Side-chain preferences of a nanobody designed against an inorganic diphosphatase

The target is an inorganic diphosphatase from Phaeodactylibacter, or possibly one domain of it. The site considered here combines strands and helices with a few loop residues, and presents both nonpolar and charged side chains.

Target sequence: MKNHWSFFFLALLIYSCQPEAAPADPDAYPARTPNGINVVVEIPAGTNIKIEYQKNSQRFEADQRDGKDRQIDFLPYPGNYGFIPSTQMDKAAGGDGDPLDVLLLCAALPTGTVVEARPIGSLQLIDEGELDTKVIAIPTDATLQTITPEDFTDFSIHYDGARHIIETWFLYYDGLGTNTFEGWLDESKTLALIAHYEQ

Starting nanobody sequence: DVQLVESGGGLVQAGGSLRLSCAASGFTFSSDRMYWGRQAPGKGREWVSFIFSKVPFAVYASSVKGRFTISRDNAKNTLYLQMNNLKPEDTALYYCAKSNNSDYELDGDSWGQGTQVTVSS

Predicted complex (target, then binder):
């Protein structure tokens, strides 16, 4: 009987090499990681269907308007759009508020992708009298990065064209006068805002 | 000519409280985002608390969250910082600032001269 240990060792290596199972529910991921935040992608870059994660059904579904899939009547999304899991805006309303929105700056990722990212700042808008925050982040995985701002100052100086494209896109994508510009926050104030809404 | 004049600083024992005020003039106070920053001896400037202009919402640096409260009175053009449970590491020059709504890092914010807060152990 040769190699009983080798057979047993191979079985152990298979189990020990398996990563810890990812949460089945994208919304069950923590907001924070050691290197940044988790982002759940809803709308791939360059697409125009408003896909949203439905917490009750645990599915990504197109938002409905007048019984039809809601489409953006503007330029397609300029990055991957989604949310930070385990966050909830509008805590004063008792719990059914939406998670924080994120625009992830990289090439298109599939709907449902969960990816680690680093916030570089946030765009603050007023929508129907309420604060509407768009966190701007880049993936921490260098193989996904298309731009590499060090911080908000670097983003504002060396990537200012991208910052203005993002600002203008969000001001107009949902119709003239729908959104009002409030301002930008740098990365440190953005992290404090994320912490405020973290569950 | 933007003017921001801080007051209410002083010497206080650890665990004590202070209320800072910032009188603002030379701009439309209610239209601008405002914040408190501080600079401790031998340290760089850091923001402490920030308040939005168009919504009644504020954010805080982690070092002061739960102890400090920023507020504004648009009728009096005055920004406030209520500082409770003060610690020796809160010792700093505290300044009021007006946040620019455009390309802020390039143009800089407007700041007051500051008010000294000294927390003794």
């Amino acid at each position: 009987m040769k190699n009983h240990w080798s057979f047993f060792f191979l079985a152990l290596l298979i189990y020990s090499c398996q990563p810890e199972a990812a949460p089945a529910d994208p919304d069950a991921y923590p907001a924070r990681t050691p290197n940044g935040i988790n982002v759940v992608v809803e709308i791939p870059a360059g697409t125009n269907i408003k896909i949203e994660y439905q917490k009750n059904s645990q599915r990504f579904e197109a938002d409905q308007r007048d019984g039809k899939d809601r489409q953006i009547d503007f330029l397609p999304y300029p990055g991957n759009y989604g949310f930070i899991p385990s966050t909830q805006m509008d805590k004063a309303a008792g719990g059914d508020g939406d998670p924080l929105d994120v625009l992830l700056l990289c090439a298109a990722l599939p709907t449902g992708t969960v990816v680690e990212a680093r916030p570089i700042g946030s765009l603050q808008l007023i929508d129907e009298g309420e604060l509407d925050t768009k966190v701007i982040a880049i993936p921490t995985d260098a193989t996904l990065q298309t731009i590499t701002p060090e911080d908000f100052t670097d983003f504002s100086i060396h990537y200012d064209g991208a910052r203005h494209i993002i600002e203008t896109w969000f001001l107009y994508y949902d119709g003239l006068g729908t959104n009002t510009f409030e301002g930008w926050l740098d990365e440190s104030k953005t992290l404090a805002l994320i912490a405020h809404y973290e569950q | 000519d933007v003017q921001l004049v801080e007051s209410g600083g002083g010497l206080v024992q650890a665990g004590g409280s202070l209320r800072l005020s910032c009188a603002a003039s030379g701009f439309t106070f209610s239209s601008d985002r405002m914040y408190w920053g501080r600079q401790a001896p031998g340290k760089g400037r850091e923001w402490v608390s920030f308040i939005f202009s168009k919504v009644p919402f504020a954010v805080y640096a982690s070092s002061v969250k739960g102890r400090f409260t920023i507020s504004r009175d648009n009728a009096k053009n005055t920004l406030y910082l209520q500082m409770n449970n003060l610690k020796p590491e809160d010792t700093a020059l505290y300044y009021c600032a007006k946040s620019n709504n455009s390309d802020y890092e390039l143009d800089g914010d407007s700041w007051g001269q500051g008010t000294q807060v000294t927390v003794s152990s």

All complexes are computed models, and all binding outcomes are predictions drawn from them. Numbering is sequential along each chain, without an antibody scheme. Every edit is to the binder, and the starting design serves as the first running best.

In the first trial, upon changing F to N at position 52 and K to N at position 54, the complex is predicted to form far less readily. In the binder's CDR2, F52 rests against target Q124, L131 and E182, while K54 lies along I126 and T180, hydrogen bonds to the F181 backbone and forms a salt bridge with E182. The variant cannot be placed reliably on the target. Asparagine offers neither a ring nor a charge, and either loss could be responsible. Both edits are dropped.

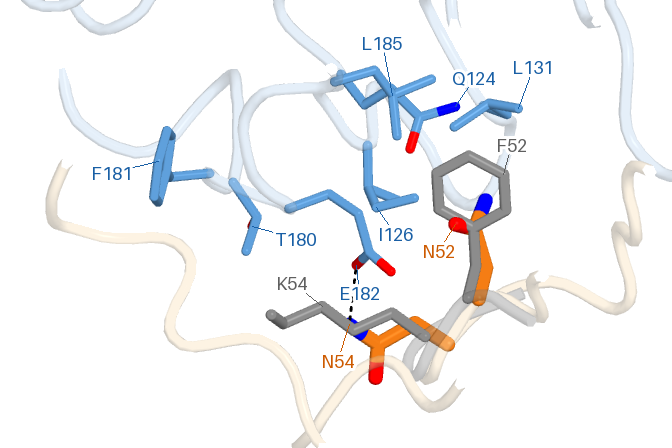
The edits F to N at position 52 and K to N at position 54, with old side chains gray, new ones orange, and target residues including Q124, L131 and E182 blue. Here and below, any dashes link polar atoms that lie close in one sampled model; the description keeps to bonds found in a majority of the models.

With F changed to H at position 50 and E to F at position 105, predicted affinity falls sharply, and neither edit is kept. H50 meets target L185 and K189 just as F50 does, and position 105 in CDR3 has no stable partner in either form. A more polar ring may suit the leucine less well, but the contacts do not explain so large a loss.

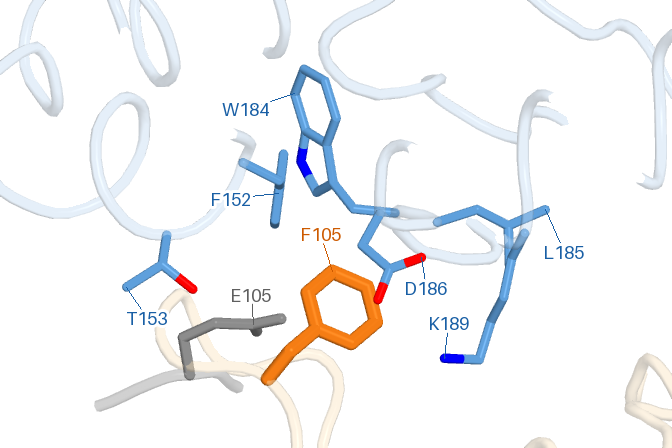
The edit E to F at position 105, with target F152, W184 and K189.

The trial of V to D at position 59 with N to I at position 101 yields what is expected to be a far worse binder, so the start stands. V59 lies against target L193, whereas D59 finds no lasting contact, and the binder adopts a different pose. Position 101 only grazes the target before and after. A charge beside leucine is a plausible cause, although the two edits cannot be separated.

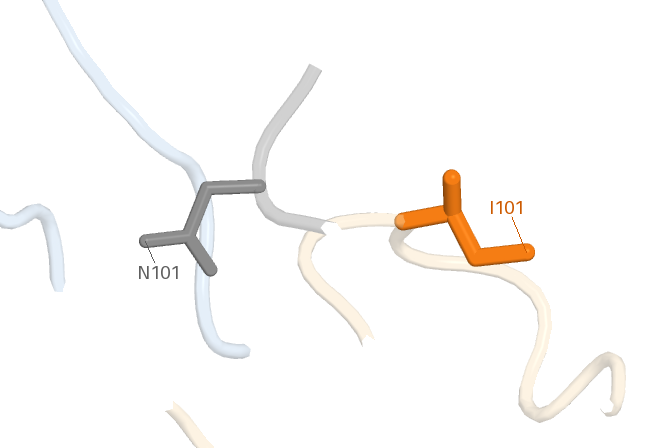
The edit N to I at position 101, with the old binder laid onto the new pose and no target residue near enough to draw.

Following the edit of S to D at position 99, the binder is predicted to bind more strongly, and this variant becomes the running best. Neither residue contacts the target consistently. Elsewhere, binder R33 gains a salt bridge with target E182 and binder Y104 reaches target I157, while binder S53 loses its hydrogen bonds to E182. The benefit therefore appears indirect.

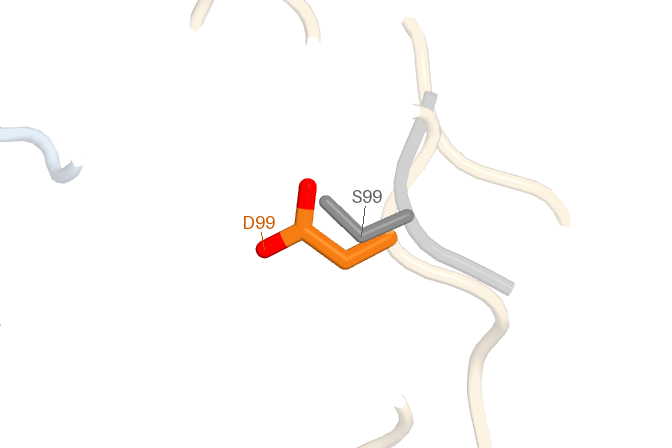
The edit S to D at position 99, with no target residue near enough to draw.

Changing F to Y at position 57 pushes predicted binding downward, and the edit is dropped. F57 sits among target L131, L193, H196 and Y197. Tyrosine keeps only L131 of these and hydrogen bonds to the backbone of target A93, G94 and G95. These bonds apparently do not repay the loss of packing against the helix.

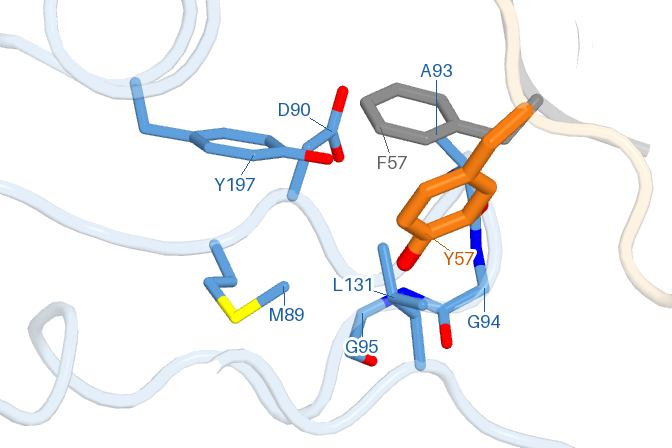
The edit F to Y at position 57, with target A93, G94, G95, L131 and Y197.

It would seem that changing F to H at position 52 leaves modelled affinity lower, so F52 stays. Histidine retains target Q124 and L131 but loses E182, whose salt bridge passes from binder R33 to K54. The smaller, more polar ring probably covers this patch less well.

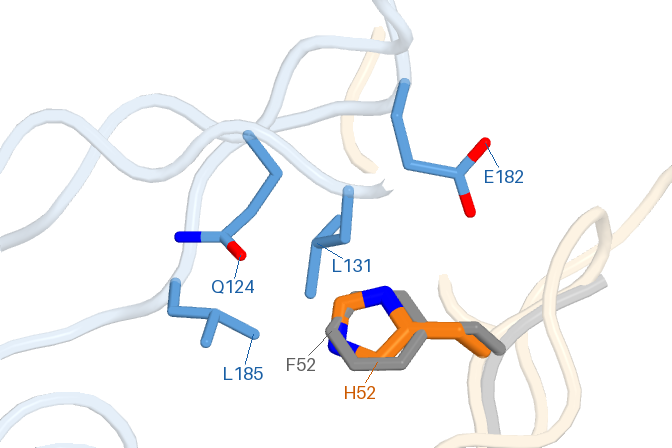
The edit F to H at position 52, with target Q124, L131, E182 and L185.

Upon changing F to D at position 50, the complex is predicted to form about as readily, and the running best is unchanged. Aspartate gives up target L185 but forms a salt bridge with K189, which the ring only leans on. The new charge pair may offset both the lost packing and the lost hydrogen bond from binder W47 to target S188.

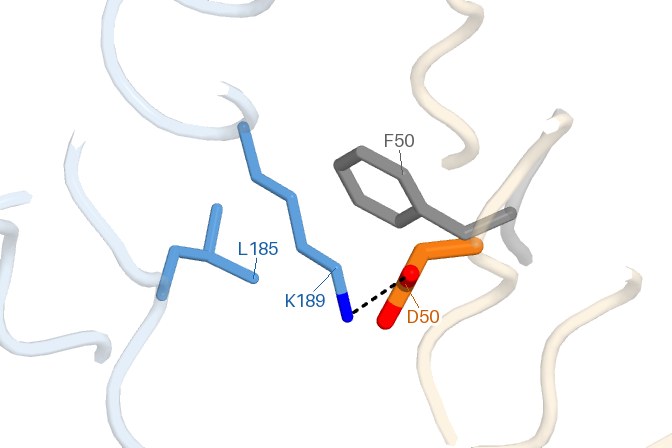
The edit F to D at position 50, with target L185 and K189.

If V is changed to S at position 55, affinity is expected to decrease greatly, and the edit is not kept. V55 only brushes target I126, G129 and L131, yet with serine these contacts fade, the pose shifts, and binder F57 parts from target L193. Even light nonpolar contact may thus help to seat CDR2.

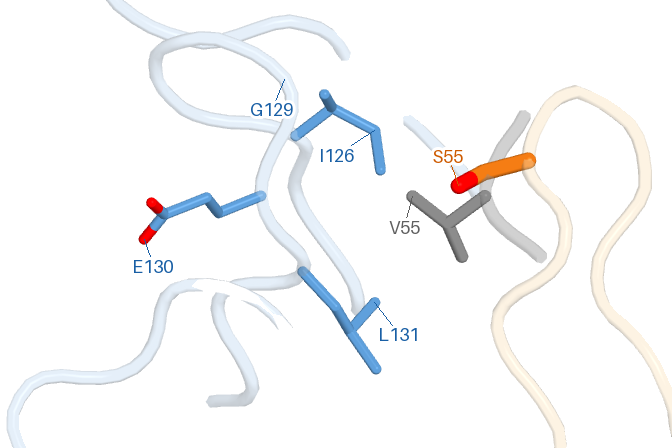
The edit V to S at position 55, with target I126, G129, E130 and L131.

The trial of F to S at position 52 gives a binder predicted to be worse, and F52 is again retained. Serine loses target Q124 and L131 and scarcely reaches E182. Together with the histidine result, this suggests that the patch prefers a large nonpolar side chain.

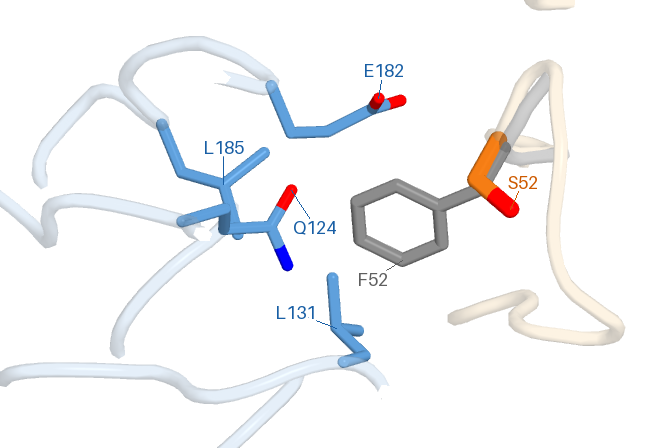
The edit F to S at position 52, with target Q124, L131, E182 and L185.

Following the edits of V to G at position 55 and E to T at position 105, modelled binding is far weaker, and both are discarded. Glycine loses the light contacts of valine, the pose shifts, and binder W47 loses its hydrogen bond to target S188 and its contact with K189. Position 105 remains unengaged. The resemblance to the serine variant points to position 55, although this trial does not isolate it.

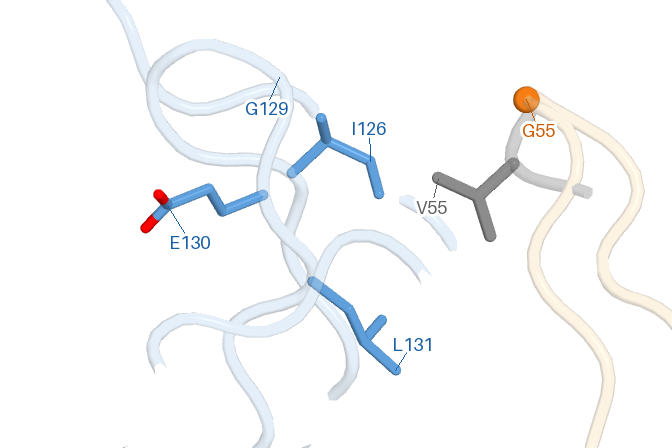
The edit V to G at position 55, with target I126, G129, E130 and L131.

Changing D to S at position 103 moves predicted binding upward, and the edit joins D99 in the running best. Aspartate rests on target F152, whereas serine only skims F181, and binder Y104 leaves target I157. Removing a charge from beside an aromatic surface may help, but the contacts alone do not explain the gain.

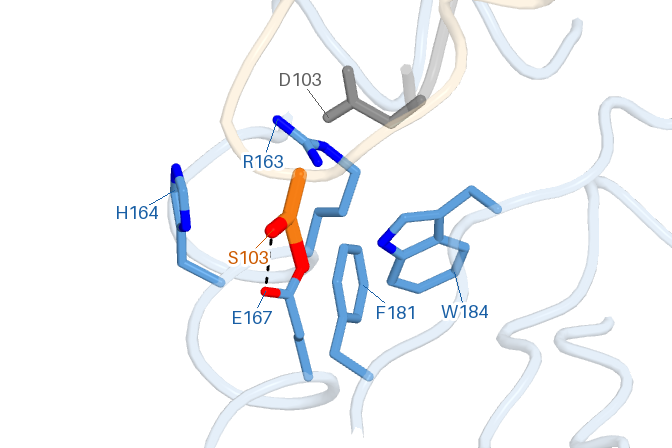
The edit D to S at position 103, with the old binder laid onto the new pose, near target R163, E167 and F181.

Changing N to D at position 101 and S to F at position 103 appears to leave computed affinity lower, so neither is carried forward. In the running best, N101 touches target F152 and shares a main-chain hydrogen bond with target W184. D101 keeps neither interaction, while F103 settles against target R163. The lost hydrogen bond may outweigh the new packing, though either edit could be at fault.

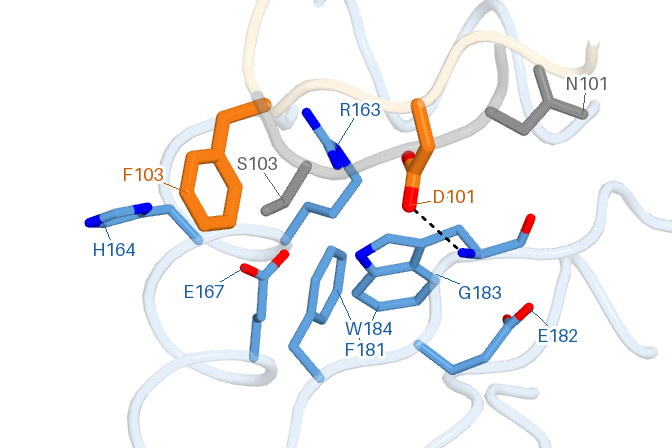
The edits N to D at position 101 and S to F at position 103, with target R163, F181 and W184.

Upon changing V to A at position 59 and S to R at position 103, the complex is expected to form less readily, and the pair is set aside. Valine covers target A192 and L193, but the shorter alanine hardly reaches A192, and arginine finds no steady partner. Reduced nonpolar contact at position 59 would also fit the aspartate trial, although both trials include a second edit.

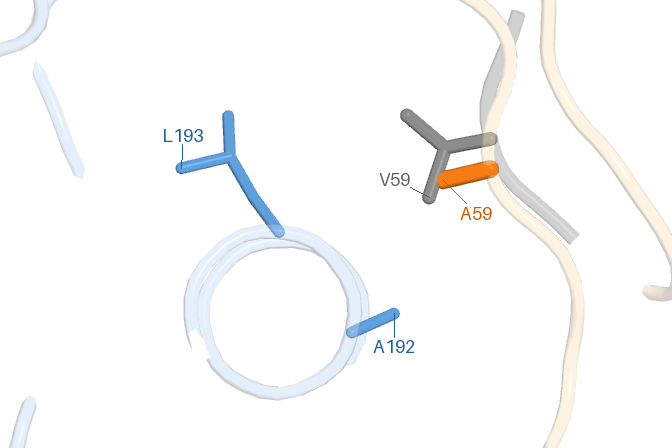
The edit V to A at position 59, with target A192 and L193.

With F changed to V at position 57 and L to G at position 106, predicted affinity increases, and both edits enter the running best. V57 keeps target L131 while giving up L193, H196 and Y197, and G106 loses leucine's contact with target S156. Binder P56 now meets target G94. The smaller residues may let the loops settle more comfortably, but the mostly lost contacts explain little, and neither edit can be credited alone.

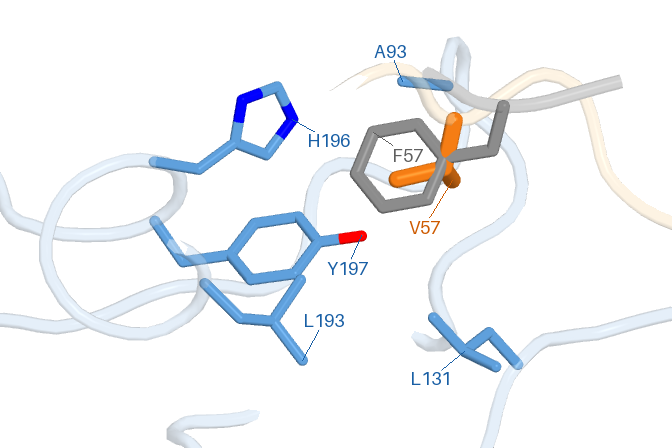
The edit F to V at position 57, with target L131, L193, H196 and Y197.

The trial of Y to F at position 104 is predicted to be roughly neutral and is not adopted. A glancing contact with target R163 gives way to an equally faint one with S156, so the hydroxyl seems to contribute little.

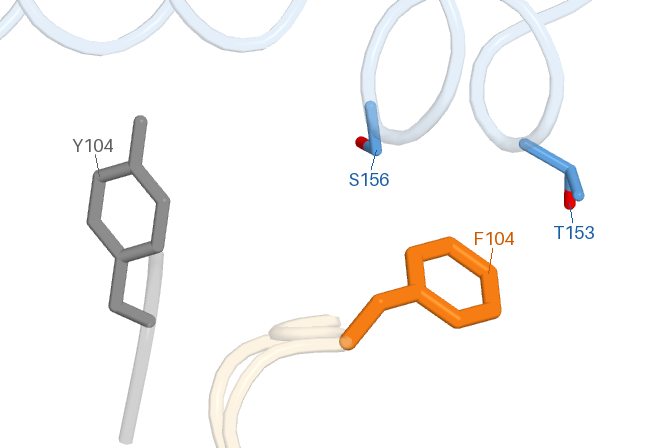
The edit Y to F at position 104, with the old binder laid onto the new pose, near target T153 and S156.

Following the edit of D to G at position 99, modelled binding is about as strong as before, and D99 stays. By this stage D99 forms a salt bridge with target K189. Glycine cannot, but binder D107 takes over the bridge and binder Y35 comes against the lysine, which probably compensates.

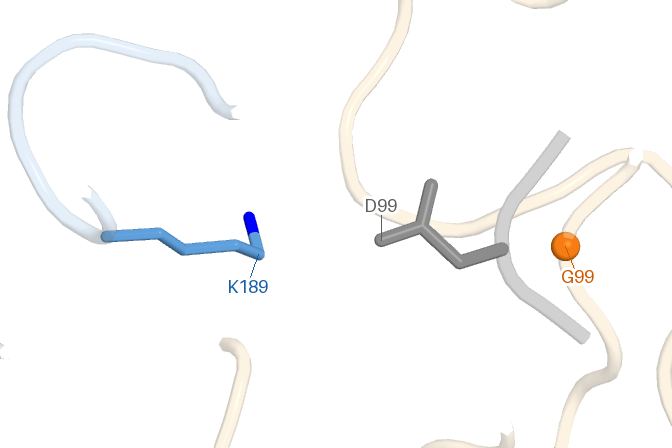
The edit D to G at position 99, with target K189.

Changing Y to G at position 104 leaves predicted binding essentially where it was, and the running best holds. Tyrosine's faint contact with target R163 is replaced by marginal ones with F152 and D186, suggesting that the ring itself adds little.

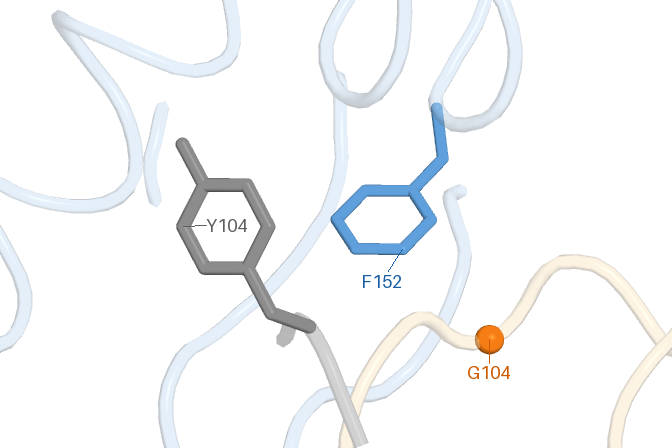
The edit Y to G at position 104, with the old binder laid onto the new pose, near target F152.

The best design overall combines F to V at position 57, S to D at position 99, D to S at position 103 and L to G at position 106. It is predicted to bind far better than the start, with a confidently modelled interface.

Final sequence: DVQLVESGGGLVQAGGSLRLSCAASGFTFSSDRMYWGRQAPGKGREWVSFIFSKVPVAVYASSVKGRFTISRDNAKNTLYLQMNNLKPEDTALYYCAKDNNSSYEGDGDSWGQGTQVTVSS

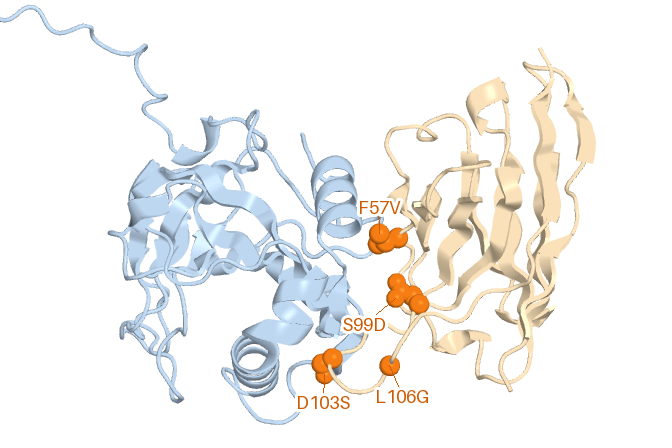
The whole final complex, with the target pale blue, the binder pale orange, and side chains that differ from the start as orange spheres.

The predictions favor a binder that presents a largely nonpolar CDR2 to this target. They prefer phenylalanine at position 52 against target Q124, L131 and E182, and valine at position 55 beside L131. Paired edits also support compact nonpolar residues at position 57, on target L131, and position 59, on A192 and L193. Binder W47 and F50 lie against target K189, although aspartate is tolerated at position 50.

Around this core, the favored design pairs binder R33 with target E182, places an acidic side chain near target K189, and joins the backbone of binder N101 to that of target W184. Small, neutral serine is preferred at position 103, while position 104 is permissive. The changes to avoid, on these predictions, are smaller polar residues at position 52, loss of the nonpolar side chain at position 55, tyrosine at position 57 and, less certainly, a charged or shortened side chain at position 59.